# Reading a Binder Against CheW, One Change at a Time

The target is the chemotaxis protein CheW from a Pyrinomonadaceae bacterium, an adaptor that links chemoreceptors to their kinase. The binder is a 70-residue helical minibinder.

Target sequence: MNDQMLSGQHPPLNDTREAGSFRDDPSRERQPETTRKLQLLSVGSLVLGIFEDEIATIAEWRRPTPLPHAPLAVLGVVSIQGRILTVLDPLYLFGETSTPLGFPFEIQVALRGDEQIALAVENTGETLDLAPRDIQPPLETLIRVVGGIFHYGDQRVNVIQVKELFPAALRGRERRRRRF

Starting binder: MKEIMRYFAKFSSPEDLKVVLAIYKRFLKEAKSQDDPDEEQIKILEEVIEILEYLISKRNYPKFFDEEFQ

The predicted pose of the binder on its target:
Amino acid sequence: MNDQMLSGQHPPLNDTREAGSFRDDPSRERQPETTRKLQLLSVGSLVLGIFEDEIATIAEWRRPTPLPHAPLAVLGVVSIQGRILTVLDPLYLFGETSTPLGFPFEIQVALRGDEQIALAVENTGETLDLAPRDIQPPLETLIRVVGGIFHYGDQRVNVIQVKELFPAALRGRERRRRRF
Amino acid sequence: MKEIMRYFAKFSSPEDLKVVLAIYKRFLKEAKSQDDPDEEQIKILEEVIEILEYLISKRNYPKFFDEEFQ
Repeated sequence: MNDQMLSGQHPPLNDTREAGSFRDDPSRERQPETTRKLQLLSVGSLVLGIFEDEIATIAEWRRPTPLPHAPLAVLGVVSIQGRILTVLDPLYLFGETSTPLGFPFEIQVALRGDEQIALAVENTGETLDLAPRDIQPPLETLIRVVGGIFHYGDQRVNVIQVKELFPAALRGRERRRRRF
Repeated sequence: MKEIMRYFAKFSSPEDLKVVLAIYKRFLKEAKSQDDPDEEQIKILEEVIEILEYLISKRNYPKFFDEEFQ
């Protein structure tokens, strides 16, 4: 079978059109990498990415009930679909400063898992299909909550390690030992 | 501390108070584990926990709610 000799196909002129990578794989269209859907979220100047399989639901903002003397990353609690969730402020987590009074959070992103948390954000963005190779390792200076990064247009997307959110909110920047 | 008791007394459900108590216990654990713990914050969190335990016990029969104080 001479797949290469279809009618109208002459050897390329001296340029390498289509990258010239005909070796052994013009028919390798069945090699899709496994992808996951990443939900983009924005809050202030941050662009966050959370995989859809880690999101339980996205809800309209309801002002959290404050918890007296809670860590500053904790905005309070909210009931979503009958579950009480701790609402975390990603602006504090990333900057360790208080969020301005009256900041216009618009959405709570309720996360799957036993930690019963939600993130406060301003907007949902696109959903992206990403393969592991599309995500770069986090910068050494980034907080542990960031499990990976990539650039989407002119913005850096911070891919969130969901399991690190609650510890980060509770300890600020210091990491807990986990040898119990 | 009466302000805090008044605040949480508005919670109508003992189950909601139990969830909030568990949250404050996690706050306390973290506050104690820091390299330079804020002792004033720790005392405040302990007092909030005692208030929540009191409110829960008044609304439910006496019962050991959490035995993870070790």

The structures and outcomes below all come from computer models; they are plausible, but no experiment has tested them.

The site on CheW is a largely greasy surface. A loop from Thr65 to Pro71 supplies prolines, Leu67 and His69; strands add Val77, Ile84 and Thr86; a helix brings Phe166, Leu170 and the positive Arg171 and Arg175. In the starting design, helix 1 of the binder places Tyr7 and Phe8 on the target's Pro68. Helix 2 supplies Tyr24, Phe27 and Glu30, with Phe27 reaching deepest into the greasy patch. Helix 3 meets His69. Each variant below changes the best design so far.

## Y7E/F8L/F11R/Q34N

Q: Report the expected binding outcome of Y7E/F8L/F11R/Q34N, which alters two helix 1 residues and two loop residues, relative to the best design so far.

A: Likely impaired by a wide margin; the changes are dropped. Binder Tyr7 hydrogen-bonds to the backbone of target Pro66 and, like Phe8, rests on Pro68. The model cannot place the variant reliably, so its new contacts are unknown. Putting a charge at position 7, beside prolines, probably contributes.

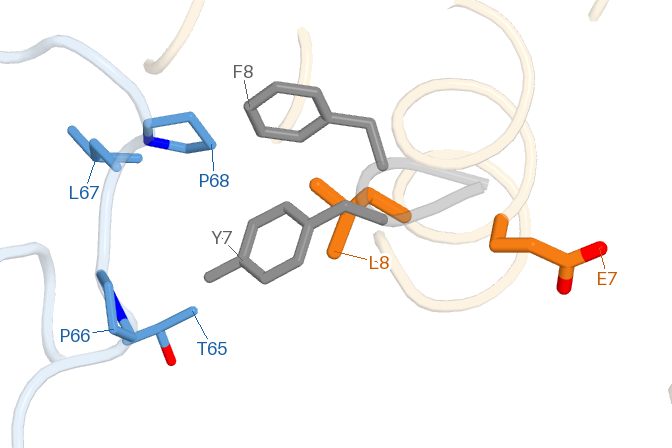
Y7E and F8L near target Thr65, Pro66, Leu67 and Pro68, with the old side chains gray, the new ones orange and the target blue, the variant laid onto the earlier design's pose. Dashes in these pictures mark polar contacts in a single prediction; a bond that most other predictions lack is treated as absent in the text.

## Y7F/F11L/D35E/I44V

Q: Assume Y7F/F11L/D35E/I44V were introduced. Is binding to the target predicted to drop?

A: Yes, a clear drop is predicted, and the best design so far stands. Phe7 still rests on target Pro68 but has no hydroxyl, and the hydrogen bond to Pro66 disappears. That loss is a likely reason. Val44 keeps its contact with His69, position 11 loses a faint touch on Thr65, and position 35 makes no steady contact either way.

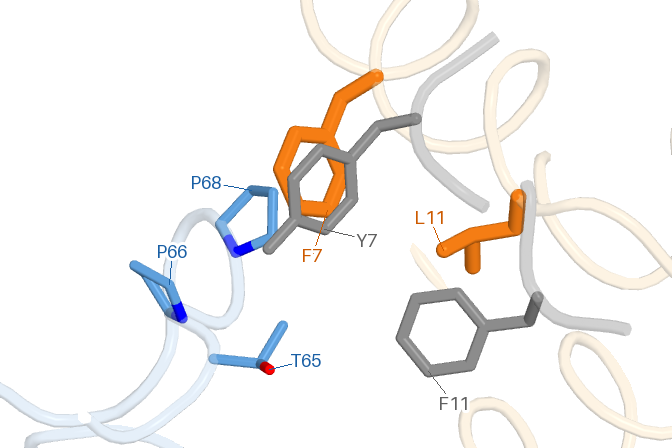
Y7F and F11L beside target Thr65, Pro66 and Pro68.

## F8M/Y24F

Q: What happens to affinity for the target when F8M/Y24F, one change in helix 1 and one in helix 2, is introduced into the binder?

A: Affinity is predicted to fall sharply, so neither change is kept. The binder settles in a different pose. Met8 leaves target Pro68 for Leu67 and Ala70, while Phe24 only grazes Leu67, Val77 and Ile84. Tyr24 had hydrogen-bonded to the backbone of Pro68, which phenylalanine cannot do; that may matter, though the two changes are not separated.

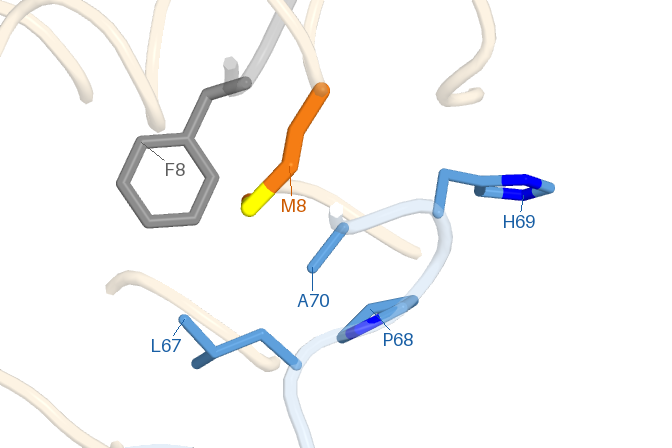
F8M near target Leu67, Pro68, His69 and Ala70, with the old binder laid onto the new pose.

## V19I/R26K/F27Y/E30R

Q: Would you expect V19I/R26K/F27Y/E30R, all in helix 2, to help this binder engage the target?

A: No, it should hinder engagement severely, and the earlier design is retained. Before the changes, Val19 meets target Ile84, Arg26 meets Phe166, Phe27 fills the greasy patch and Glu30 forms a salt bridge with Arg171. No reliable pose shows what replaces these. At position 30 the variant sets positive against positive, a plausible source of trouble.

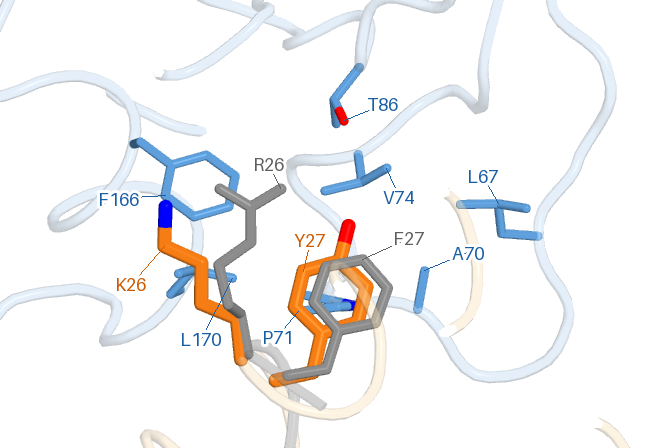
F27Y and R26K near target Leu67, Ala70, Pro71, Val74, Thr86, Phe166 and Leu170, the variant laid onto the earlier design's pose.

## Y24H/E30T

Q: Report the expected binding outcome of Y24H/E30T, two helix 2 changes, relative to the best design so far.

A: Likely far weaker; the changes are set aside. Tyr24 covers target Leu67 and hydrogen-bonds to the backbone of Pro68, while Glu30 pairs with Arg171. Threonine has no charge to offer that arginine, which may be part of the cost. The model gives no dependable pose, so the share of each change stays unknown.

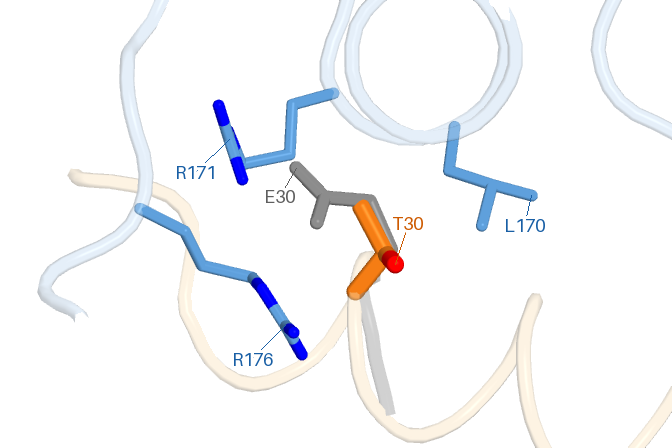
E30T near target Leu170, Arg171 and Arg176, the variant laid onto the earlier design's pose.

## F27W/D35V

Q: Assume F27W/D35V were introduced, in helix 2 and a loop. Is binding to the target predicted to drop?

A: Yes, steeply, and Phe27 stays. Trp27 touches target His69, Ala70 and Pro71 but gives up Leu67, Val74 and Leu170. The larger ring system probably fits the space less well. Val20 gains contact with Leu67, evidently without making up the difference. Position 35 has no steady contact before or after, so the contacts point toward position 27 without proving it.

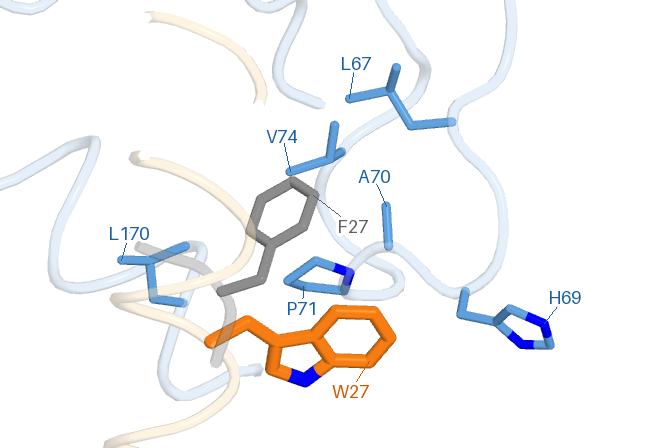
F27W among target Leu67, His69, Ala70, Pro71, Val74 and Leu170.

## I23A/D35R

Q: What happens to affinity for the target when I23A/D35R is introduced into the binder?

A: Affinity is predicted to fall heavily, and the best design so far is unchanged. Ile23, in helix 2, only lightly touches target Leu67, Val77 and Thr86, and Asp35 touches nothing steadily. Alanine removes greasy bulk, which may hurt, but such light contacts do not fully explain so large a loss, and the variant has no trustworthy pose.

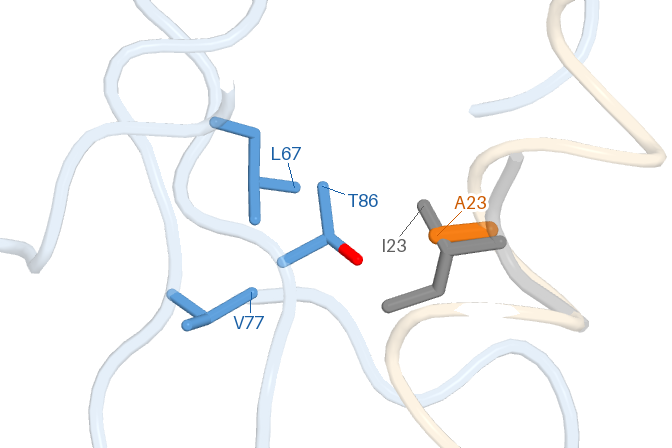
I23A near target Leu67, Val77 and Thr86, the variant laid onto the earlier design's pose.

## K18R/V20I

Q: Would you expect K18R/V20I, both in helix 2, to help this binder engage the target?

A: Yes, it should help, and both changes are carried forward. Val20 barely reaches target Leu67; Ile20 sits firmly against Leu67 and Val77. The extra greasy bulk is a likely reason. Position 18 has no steady contact before or after, though its change is never tested alone.

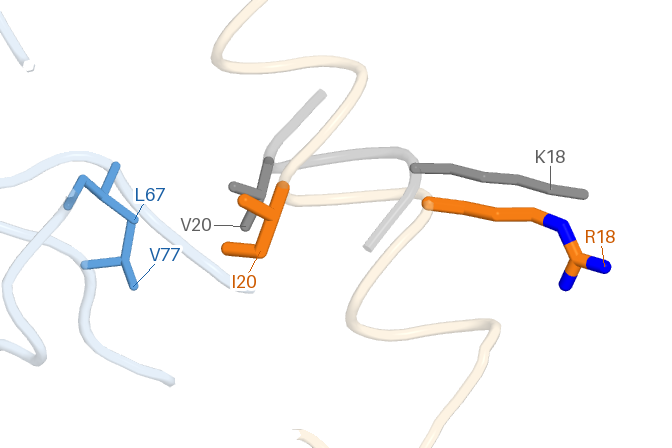
V20I and K18R near target Leu67 and Val77.

## I20V/Y24N/R26E/E30L

Q: Report the expected binding outcome of I20V/Y24N/R26E/E30L, four helix 2 changes, relative to the best design so far.

A: Likely much worse, so Ile20 and its neighbors remain. In the current best, Arg26 lies against target Glu115 and Phe166, and Glu30 against Phe166, Pro167 and Leu170. Glu26 would bring a negative charge toward Glu115, a possible source of repulsion. With no reliable pose and four changes together, none can be singled out.

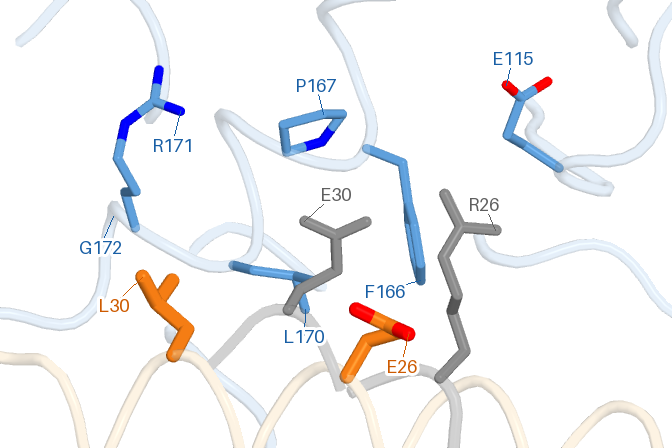
R26E and E30L near target Glu115, Phe166, Pro167, Leu170, Arg171 and Gly172.

## R26Y/V48F

Q: Assume R26Y/V48F were introduced, in helices 2 and 3. Is binding to the target predicted to drop?

A: No, it is predicted to stay about level, and the changes are not adopted. Tyr26 keeps target Phe166 but leaves Glu115; Phe48 now rests on Pro68 and His69, where Val48 hardly touched. The pose shifts: Phe11 gains Val77, while Phe8 loses Pro68 and Phe27 loses Phe166. Gains and losses may roughly cancel.

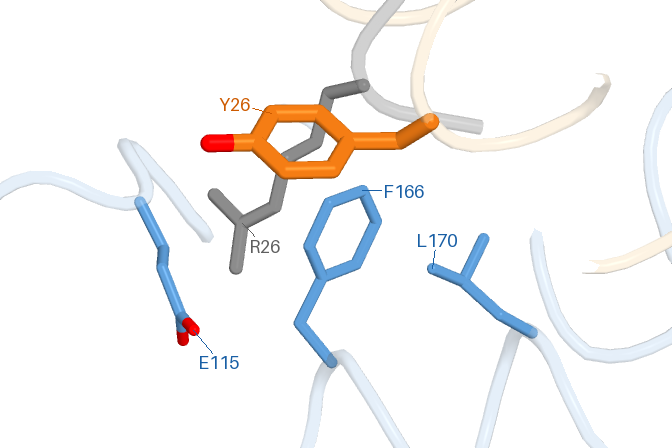
R26Y near target Glu115, Phe166 and Leu170.

## I20T/Y24M

Q: What happens to affinity for the target when I20T/Y24M is introduced into helix 2 of the binder?

A: Affinity is predicted to fall drastically; both originals stay. Ile20 covers target Leu67 and Val77, and Tyr24 adds its hydrogen bond to the Pro68 backbone. Threonine is smaller and more polar than isoleucine, and methionine lacks tyrosine's hydroxyl, so both could cost something. The pose is too uncertain to divide the blame.

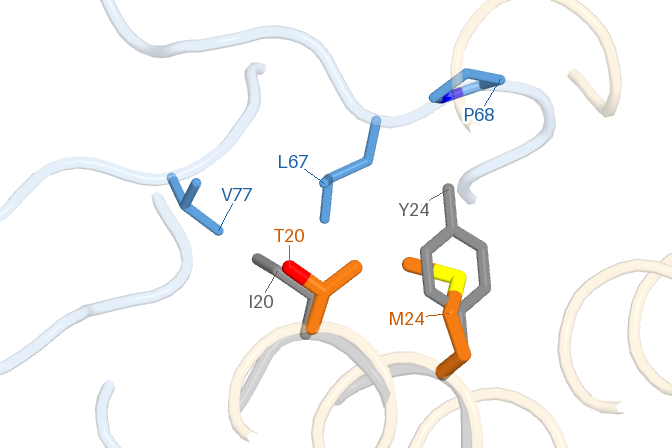
Y24M and I20T near target Leu67, Pro68 and Val77, the variant laid onto the earlier design's pose.

## I20L/I23V/F27T/D38N

Q: Would you expect I20L/I23V/F27T/D38N, three helix 2 changes and one in a loop, to help this binder engage the target?

A: No, it should hinder engagement badly, and the variant is rejected. Phe27 spans target Leu67, Ala70, Pro71, Val74, Thr86 and Phe166. Threonine is far too small to cover that area, a likely contributor. Asp38 has no steady contact, and the model offers no firm pose for the new side chains.

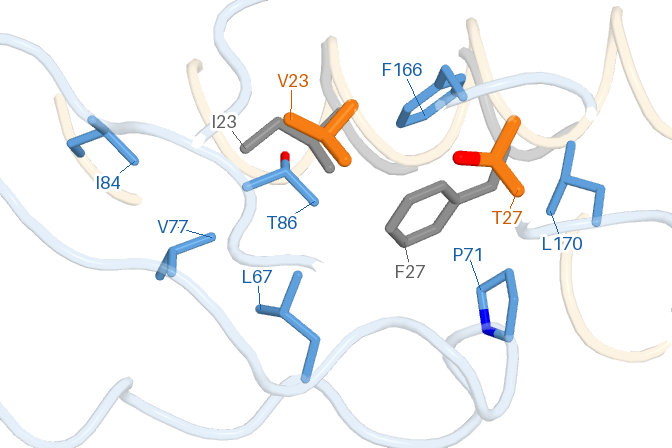
F27T and I23V near target Leu67, Pro71, Val77, Ile84, Thr86, Phe166 and Leu170, the variant laid onto the earlier design's pose.

## E30W/I44L

Q: Report the expected binding outcome of E30W/I44L, in helices 2 and 3, relative to the best design so far.

A: Likely impaired, though not drastically; Glu30 and Ile44 stay. Trp30 touches the same target residues as Glu30, namely Phe166, Pro167 and Leu170, and Leu44 still meets His69. Elsewhere, Ile4 loses Pro68 and Gln34 loses Arg171, while Phe11 gains Thr65. These contacts do not clearly explain the result.

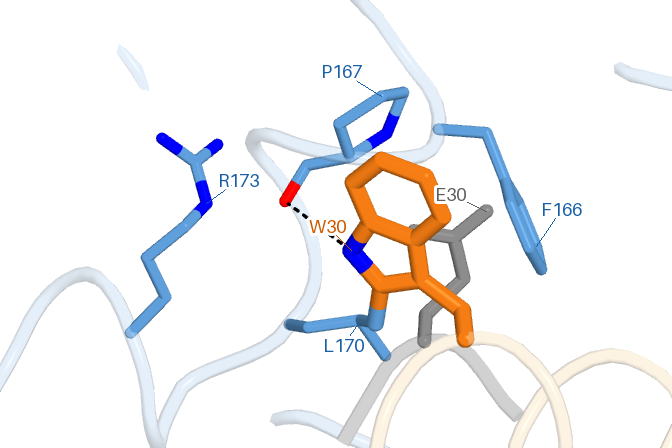
E30W near target Phe166, Pro167, Leu170 and Arg173.

## I4V/F11M/Q41M/F65N

Q: Assume I4V/F11M/Q41M/F65N were introduced, across helix 1, helix 3 and two loops. Is binding to the target predicted to drop?

A: No, it is predicted to rise, and all four changes are carried forward. Surprisingly, Val4 holds target Pro68 and His69 more loosely than Ile4, and the other three new side chains gain little. The gains lie elsewhere: Met1 meets His69, and Gln34 hydrogen-bonds to the backbone of Pro167 and touches Leu170. Those may account for the rise, but no single change earns the credit.

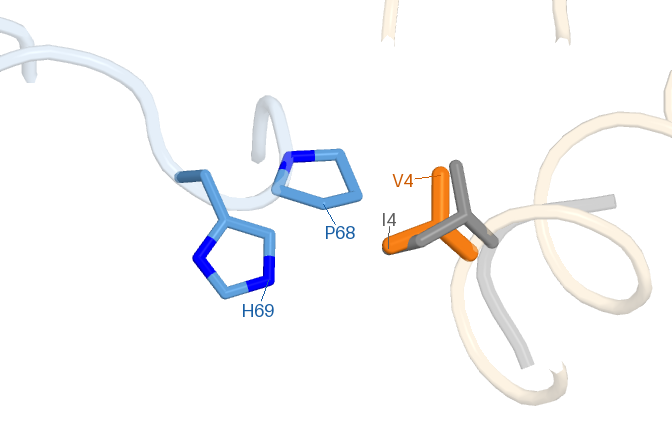
I4V near target Pro68 and His69.

## Y7L/F8E/E30Y/P37R

Q: What happens to affinity for the target when Y7L/F8E/E30Y/P37R is introduced into the binder?

A: Affinity is predicted to fall far, and the previous best remains. Leu7 meets target Leu67 but loses the hydrogen bond to Pro66, and Glu8 leaves Pro68 altogether. Tyr30 shifts to Leu170 and Arg171, and Gln34 loses Pro167 and Leu170. A charge in place of Phe8's greasy ring is one plausible cause among several.

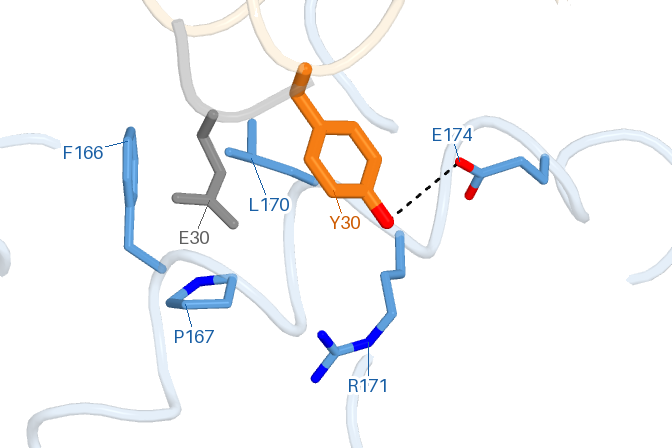
E30Y near target Phe166, Pro167, Leu170, Arg171 and Glu174.

## Y7W/D36E

Q: Would you expect Y7W/D36E, in helix 1 and a loop, to help this binder engage the target?

A: No, it should hinder engagement to a moderate degree, and Tyr7 is kept. Trp7 covers target Pro66 and Pro68, yet the hydrogen bond to the Pro66 backbone is gone, a likely cost. Glu36 also loses a faint touch on Arg175, and Gln34 loses Leu170.

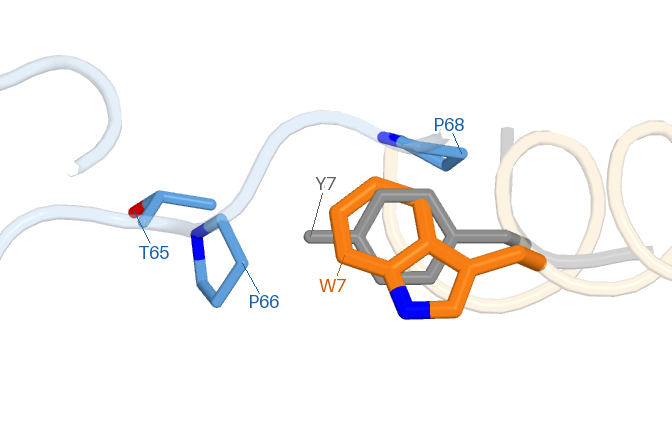
Y7W near target Thr65, Pro66 and Pro68.

## E15Y/L45F

Q: Report the expected binding outcome of E15Y/L45F, in helices 2 and 3, relative to the best design so far.

A: Likely comparable, so the changes are not adopted. Phe45 rests on target Pro71 and Leu170, where Leu45 only brushed His69, and Arg26 gains Gln116. Val48, however, loses His69. The larger ring probably buys new contact at the expense of old. Position 15 touches nothing steadily in either version.

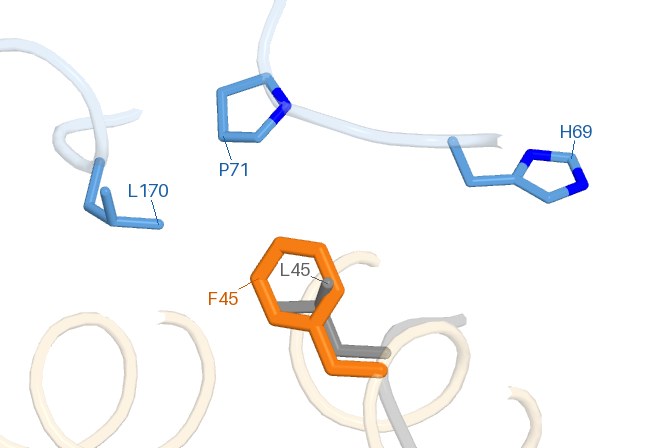
L45F near target His69, Pro71 and Leu170.

## The best design overall

The best design is the one carrying I4V/F11M/K18R/V20I/Q41M/F65N, predicted to bind far better than the starting binder.

Final binder: MKEVMRYFAKMSSPEDLRVILAIYKRFLKEAKSQDDPDEEMIKILEEVIEILEYLISKRNYPKFNDEEFQ

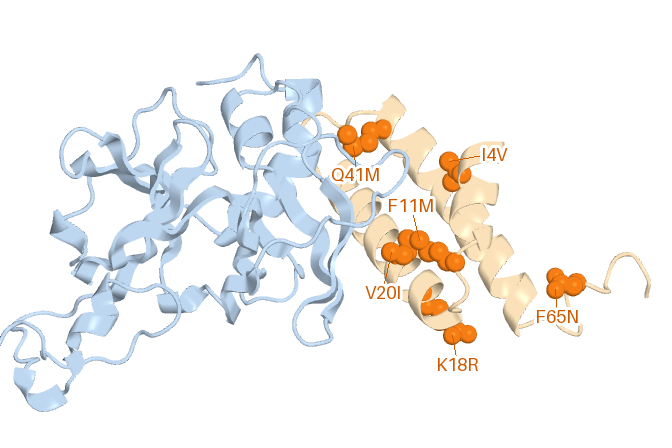
The whole final complex, with the target pale blue, the binder pale orange and the side chains that differ from the start shown as orange spheres.

## What this target wants from a binder

The predictions favor a greasy, aromatic core with a few well-placed polar groups. Phe27 is its center: tyrosine, tryptophan and threonine all appear in much weaker variants, and tryptophan is the clearest case because its partner change touches nothing. Position 20 favors isoleucine, whose bulk reaches the target's Leu67 and Val77.

Tyrosine suits positions 7 and 24, where it combines a ring with a hydrogen bond to the target's proline-rich loop. Every replacement tried at either position accompanies a predicted loss, even when the ring is kept. Phe8 likewise has no successful substitute, though it never changes alone.

Glu30 is worth keeping near the target's arginine-bearing helix: positive, small polar, greasy and aromatic replacements all sit in weaker variants, always alongside other changes. Gln34 is useful when it can hydrogen-bond to the backbone of Pro167.

The edges look more forgiving. Tyrosine at 26 and phenylalanine at 45 or 48 appear in variants that stay level. The main things to avoid are charges facing the prolines, shrinking the greasy core, and trading away tyrosine's hydroxyl for bulk alone.